The target was a lipoate--protein ligase from Thermoprotei, or possibly one domain of it: MLRKFVFKAKKGLIRVKVDANGTIHEIQITGDFFIYPEEALPLLEKKLIGTPYEKEEVKRAISSFVRENNVQMPFVTEEDFVRAIMGES

The starting binder was a 117-residue nanobody, numbered here sequentially rather than by an antibody scheme: EVQLVESGGGLVQPGGSLTLSCAASGFLVSSDAMAWYRQAPGKKRELVAFISRADDIDYMDSVKGRFTISRDNAKNSVYLQMNSLRAEDTAVYYCAANLVRLRRYSWGQGTLVTVSS

A model of the two together, with the target as the first chain:
């Protein structure tokens, strides 16, 4: 099922287009923010494919990805991305 | 075609000041988040300053109070005012744009800042 969300973080916006049916089949994350290295965002999208579409599973996938890839997100948080992906306001 | 061109780098003594400029073409600086990054020899590129589409601004801790990012929509440019420069500020400085519509970042070629006594 295709879903589109916009989440207002403290210092920016996160836009998500997610297609999930029990698990995430496709996801695009964009917005008014920076993360570094810049390749981190498409790699995170790829990591999220096949993840169960459940808050704790998405949270775990993002946390491990950020830690394993030394991702810098000085203006948005891991929780901001989780909330944006799950469609929480 | 999207281009970012930095200028204003040079040699400066500790305690000195420089203003870096970033002229954009192929997109409007008002339409996307803009940032300054820097890379010292042998180090990873690091985010220095950020300005969002909504003019939210933030800085890395080591430059707060010394550096100021600004955007001039009429000149389609972004600036980095650097005051109280220190040896550890020596780096190549890059202007960057998060081009949401193109799903990629655009980078300038960089401008060298050397802080040396």
């Amino acid at each position: 099922m295709l879903r589109k969300f916009v989440f207002k973080a403290k210092k920016g916006l996160i836009r998500v287009k997610v297609d999930a049916n029990g698990t995430i089949h496709e996801i695009q994350i964009t917005g008014d923010f920076f993360i570094y290295p810049e390749e981190a965002l498409p790699l995170l999208e790829k990591k999220l494919i096949g993840t169960p579409y459940e808050k704790e599973e998405v949270k775990r996938a993002i946390s491990s990805f950020v830690r394993e890839n030394n991702v810098q997100m000085p203006f948005v948080t891991e929780e901001d991305f989780v909330r944006a992906i799950m469609g929480e306001s | 075609e999207v281009q970012l061109v930095e200028s204003g780098g040079g040699l400066v003594q500790p305690g000195g000041s420089l203003t870096l400029s970033c002229a954009a073409s192929g997109f409007l600086v008002s339409s996307d988040a803009m940032a300054w990054y820097r890379q010292a020899p042998g180090k990873k590129r690091e985010l220095v300053a950020f300005i969002s589409r909504a003019d939210d601004i933030d800085y890395m801790d080591s430059v707060k109070g010394r550096f100021t990012i600004s955007r001039d929509n009429a000149k389609n440019s972004v600036y980095l005012q650097m005051n109280s420069l220190r040896a550890e500020d020596t780096a190549v400085y890059y202007c960057a744009a998060n081009l949401v519509r193109l799903r990629r970042y655009s980078w300038g070629q960089g401008t060298l800042v050397t802080v040396s006594s």

The site spanned a target strand carrying Q28, T30 and G31, the following loop with D32, F33, F34 and E38, and nearby loop residues K11, P74 and F75. The nanobody surrounded target F34 with residues from its framework and all three CDRs, while CDR2 reached toward target K11 and F75 and CDR3 lay against the strand. All structures and binding effects described here were computed, and none was measured.

The mutant A35Y/A97W was predicted to bind more weakly than the start. Binder A35, in CDR1, had rested against target F34, while A97, in CDR3, only grazed it. With large aromatic rings at both positions, the nanobody could not be placed reliably. Crowding is a plausible cause, though either mutation could be responsible.

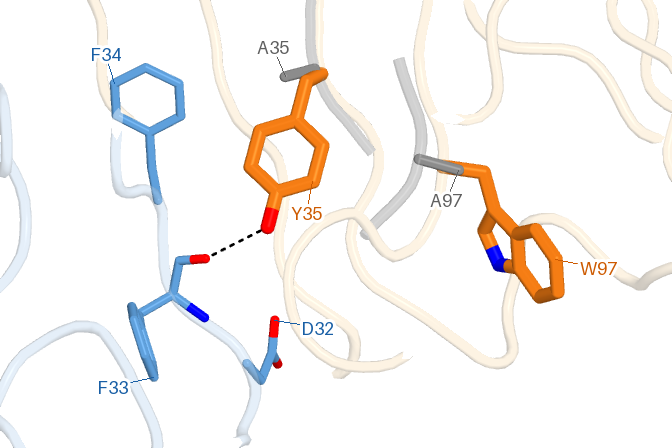
A35Y/A97W beside target D32, F33 and F34, with old side chains in gray, new ones in orange and target residues in blue. Throughout, dashed lines are the polar contacts of just the one model drawn; the description keeps to bonds found in a majority of the models.

A33M left predicted binding essentially unchanged. This CDR1 alanine had touched target D32 and F34, and methionine reached F33 as well. Meanwhile binder F50 left target F33 and F34 for K11, and binder R53 traded its backbone hydrogen bond to target D32 for a salt bridge. The gains and losses may have cancelled, and the starting sequence remained the working design.

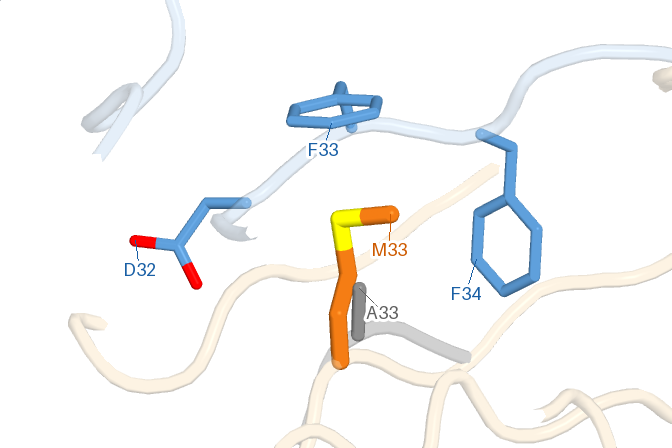
A33M with target D32, F33 and F34.

With D58V/Y105N, predicted binding was reduced. Binder D58, in CDR2, had lain against target F75. Binder Y105, in CDR3, had touched target F34 and E38 and hydrogen-bonded to the backbone of I35. The mutant gave no dependable model of the complex, so there were no new contacts to show which change mattered.

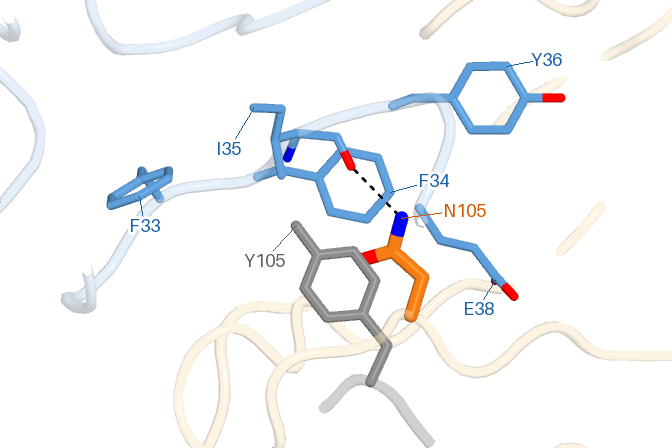
Y105N alongside target F33, F34, I35, Y36 and E38.

A35M/D58F was predicted to be damaging. It put larger side chains where binder A35 had met target F34 and binder D58 had met target F75, and the binding arrangement became uncertain. Together with A35Y, this suggested limited room at position 35, although neither substitution was tested alone.

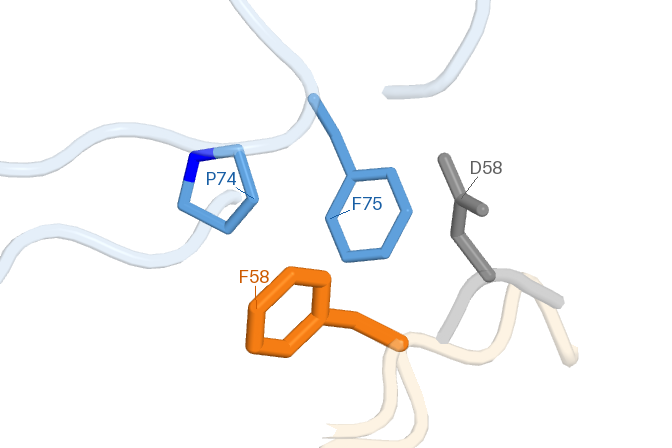
D58F near target P74 and F75.

The CDR2 mutation D56S was predicted to be tolerated, with no clear gain, and was not kept. The aspartate had only brushed target K8 and G12, and the serine was similarly loose beside target K10 and K11. A small polar replacement at the rim apparently had little to disturb.

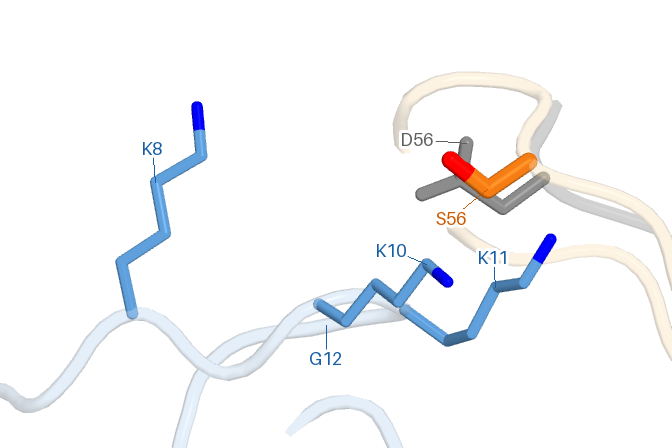
D56S with target K8, K10, K11 and G12.

V100E was predicted to bind more tightly. In CDR3, valine had simply rested on target T30. Glutamate kept that contact, extended it to target G31, hydrogen-bonded to T30 and the G31 backbone, and formed a salt bridge with target R15. A carboxylate can pair with arginine and accept hydrogen bonds, as valine cannot, which probably outweighed binder F50 losing touch with target F33. This mutant became the working design.

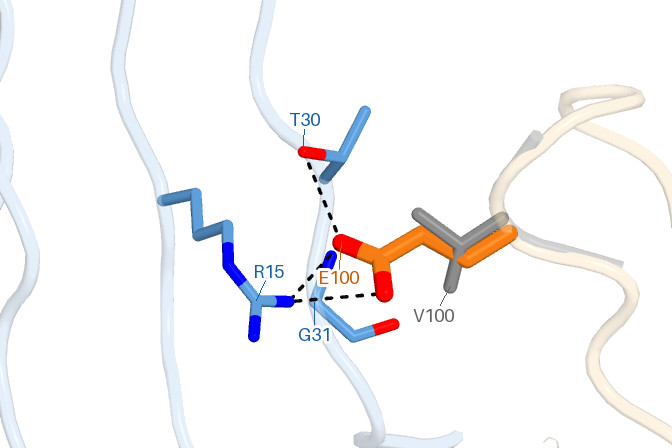
V100E beside target R15, T30 and G31.

Made on that background, S31L/D56I reduced predicted binding. Binder position 31, in CDR1, made no lasting target contact as either residue. Binder D56 formed a salt bridge with target K8 in the current model, whereas isoleucine leaned on target K11, and the backbone hydrogen bond between binder I57 and K11 disappeared. Since serine had been tolerated earlier, a bulky hydrophobic group disturbing CDR2 may explain this better than the lost charge alone, though S31L could have contributed.

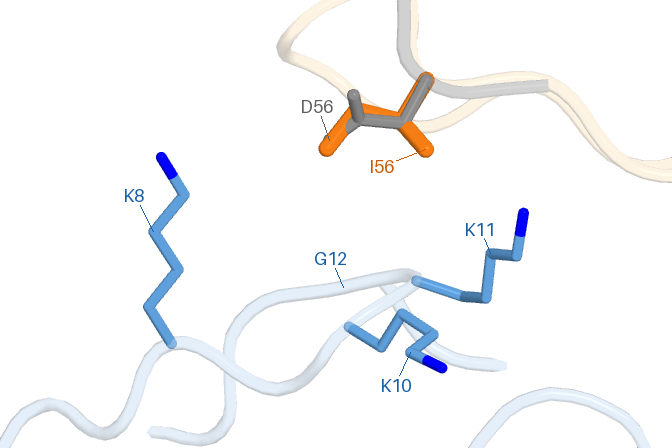
D56I near target K8, K10, K11 and G12.

Predicted binding was about the same with R104K. Neither arginine nor lysine at this CDR3 position held a steady contact with the target, and the swap preserved the positive charge. The working design kept its arginine.

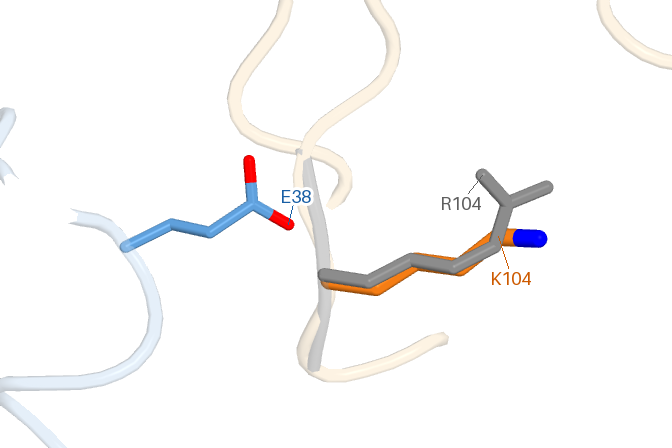
R104K shown with target E38.

I57T/N98D was predicted to bind far more weakly. In CDR2, threonine preserved the backbone hydrogen bond to target K11. In CDR3, N98 had hydrogen-bonded to the backbone of target G31 and F33, but aspartate retained only the contact with target F34. Asparagine can donate hydrogen bonds to backbone carbonyls and a charged aspartate cannot, making N98D the likelier cause. New hydrogen bonds from binder S52 and R53 to target D32 and G31, respectively, did not appear to compensate.

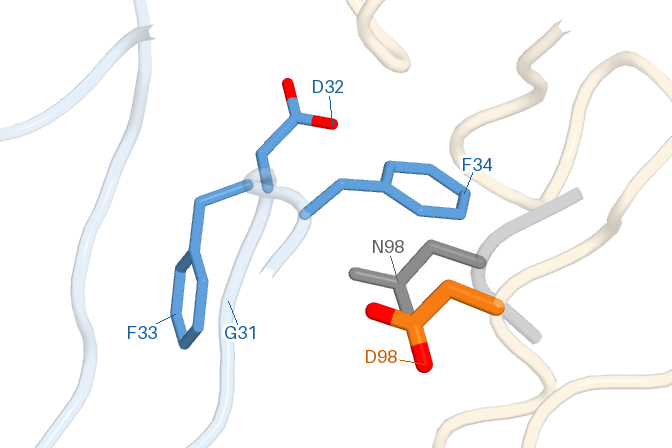
N98D with target G31, D32, F33 and F34.

A96V/Y105N improved predicted binding. Both CDR3 positions stayed against target F34, with valine offering more hydrophobic surface than alanine. Binder N105 gave up the tyrosine's contact and hydrogen bond with target I35 and instead hydrogen-bonded to target E38. Elsewhere, target D32 gained a contact with binder S52 and a salt bridge with binder R53. Y105N had fared poorly alongside D58V, so its effect may depend on context, and the gain cannot be assigned to either mutation alone. Both joined V100E in the working design.

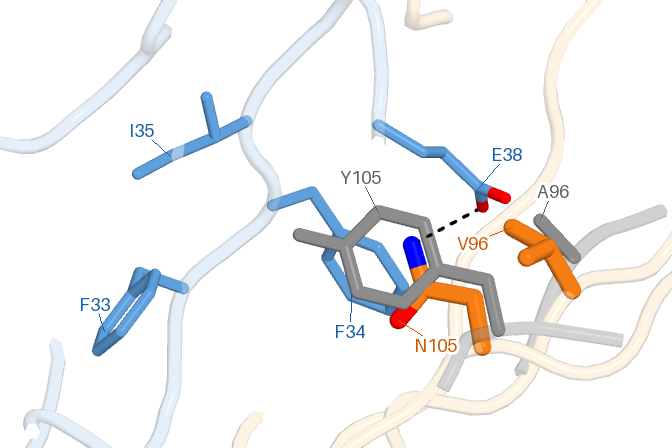
A96V/Y105N around target F33, F34, I35 and E38.

V96L/N98G was predicted to be severely damaging. Both original binder residues had touched target F34, with N98 also bonding to the backbone of target G31 and F33, and the mutant had no reliable placement. Glycine removes the amide that made those bonds and loosens the loop, while leucine may have overfilled the space beside F34.

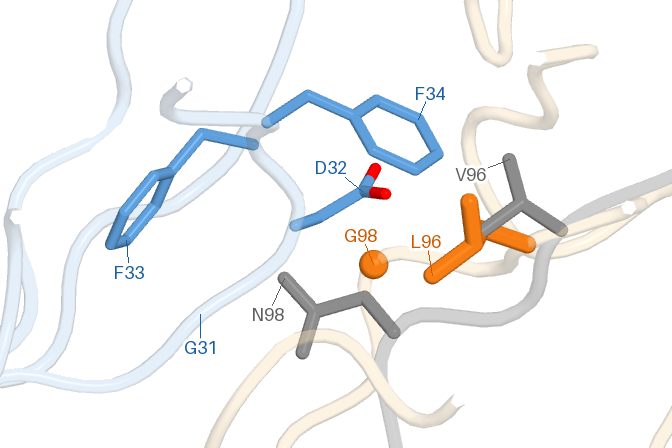
V96L/N98G beside target G31, D32, F33 and F34.

A33D sharply reduced predicted binding. The binder's alanine had sat against target D32 and F34, and no trustworthy complex emerged with aspartate there. Because the larger methionine had been tolerated earlier, charge is a better explanation than size: a carboxylate would face another acid and lose water against an aromatic ring.

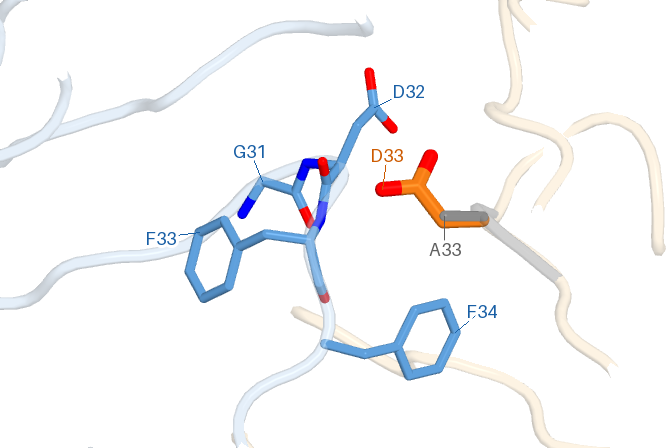
A33D laid onto the earlier design's pose, with target G31, D32, F33 and F34.

The mutant I57T/V96A was predicted to bind more weakly. Binder T57 kept the backbone hydrogen bond to target K11, and A96 still touched target F34, but the binder's S52 contact and R53 salt bridge with target D32 were lost. Those interactions had arrived with A96V/Y105N, which suggested that valine helped seat the nanobody, though I57T prevented a clean comparison.

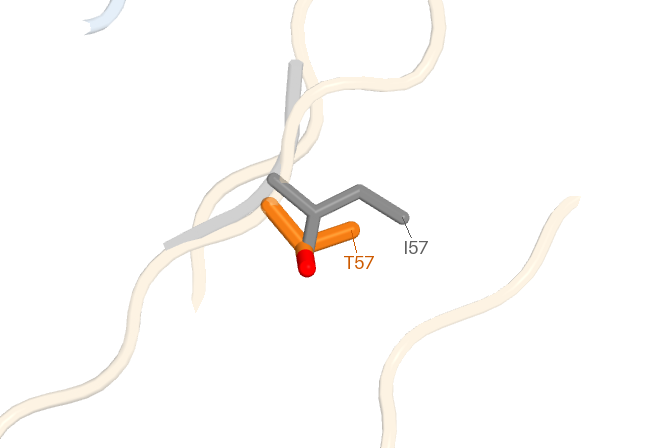
I57T in close-up, with no target residue near enough to be drawn.

For Y59I/N105I, predicted binding was greatly reduced. Binder position 59, in CDR2, only skimmed target F75 before and after. Binder I105 still met target F34 and E38 but could not make the asparagine's hydrogen bond to E38. Binder L47 also lost target F34, and binder F50 and S52 lost target D32. A nonpolar group beside the glutamate may have been costly, or removing Y59 may have unsettled CDR2.

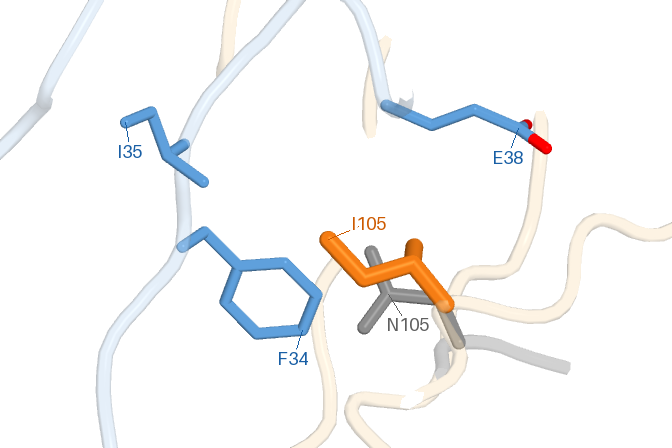
N105I with target F34, I35 and E38.

I57T/D58A was predicted to be advantageous. Locally little changed: binder T57 kept the backbone hydrogen bond to target K11, and A58 touched target K11 and F75 as the aspartate had. In the framework, binder R45 gained a backbone hydrogen bond to target Q72, while in CDR2, D56 lost contact with target K11. Alanine may suit the F75 ring better than a charged group, but the contacts do not clearly explain the gain. Both mutations entered the working design.

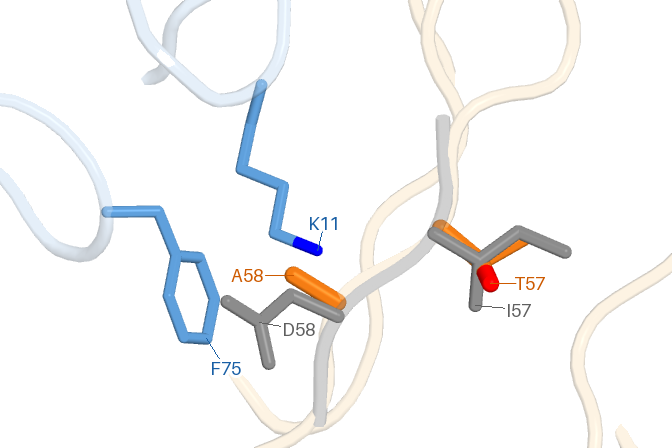
I57T/D58A near target K11 and F75.

N98L was predicted to bind much more weakly. Leucine lay against target F33 and F34 but could not reproduce the hydrogen bonds to the backbone of target G31 and F33. Binder A33 also came away from target D32 and F34, and binder R45 from target Y36. Leucine resembles asparagine in shape, so this single mutation pointed to the amide's hydrogen bonds as the important feature, in line with the aspartate and glycine mutants.

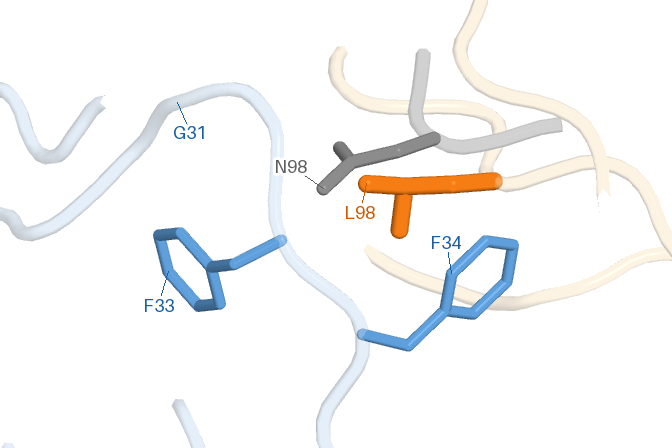
N98L beside target G31, F33 and F34.

A97M/E100Y brought a large drop in predicted binding. Binder M97, like the alanine, scarcely reached target F34. Binder Y100 shifted onto target G31, D32 and F33 and hydrogen-bonded to the F33 backbone, giving up the glutamate's salt bridge to target R15 and hydrogen bond to T30. Binder A33 again lost target D32 and F34. The lost polar pairing probably mattered, although added bulk at position 97 may share the blame.

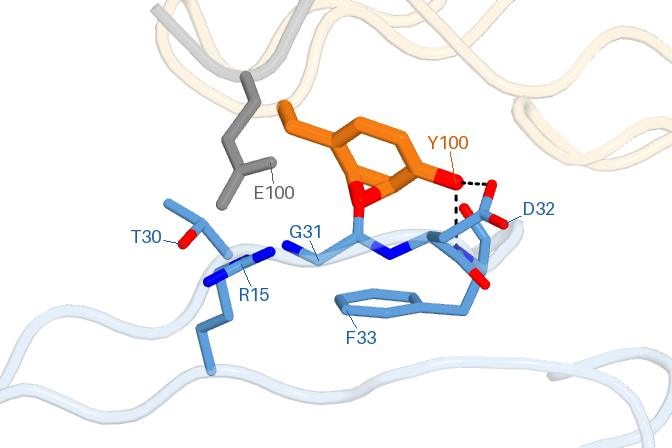
E100Y with target R15, T30, G31, D32 and F33.

The best design overall carried I57T/D58A/A96V/V100E/Y105N, had a confidently modelled interface and was predicted to bind far more tightly than the start: EVQLVESGGGLVQPGGSLTLSCAASGFLVSSDAMAWYRQAPGKKRELVAFISRADDTAYMDSVKGRFTISRDNAKNSVYLQMNSLRAEDTAVYYCVANLERLRRNSWGQGTLVTVSS

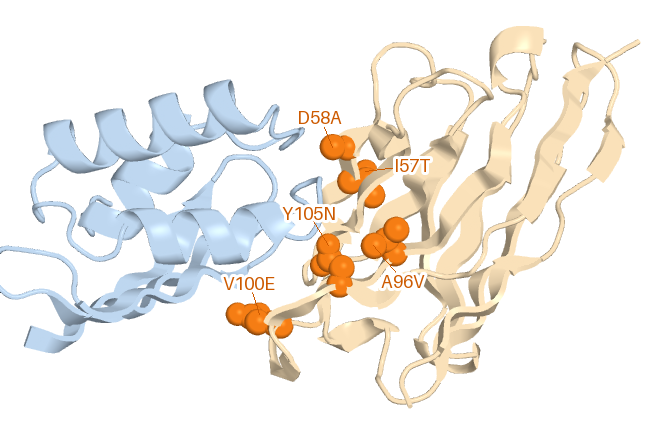
The whole final complex, with the target in pale blue, the binder in pale orange and side chains that differ from the start as orange spheres.

Against this target, the predictions favor a close hydrophobic fit around target F34, supplied by binder A33, A35, Y37, L47, F50 and V96. Position 33 accepted alanine or methionine but not aspartate. Valine was the preferred size at 96, and mutants that enlarged A35 or A97 fared worse, though that evidence came from paired mutations.

Around this core, the predictions favor well-matched polar groups. The clearest cases are asparagine at binder position 98, bonding to the backbone of target G31 and F33, and glutamate at 100, pairing with target R15 and T30. Paired mutations also support a hydrogen-bonding side chain at 105, by target E38, and threonine at 57 with a small, uncharged alanine at 58, by target K11 and F75. Binder R53 and R103 formed salt bridges with target D32 and E45, respectively, but were never varied. The changes to avoid are a negative charge at position 33, extra bulk at 35 or 97, and any swap that removes the hydrogen bonds at 98, 100 or 105.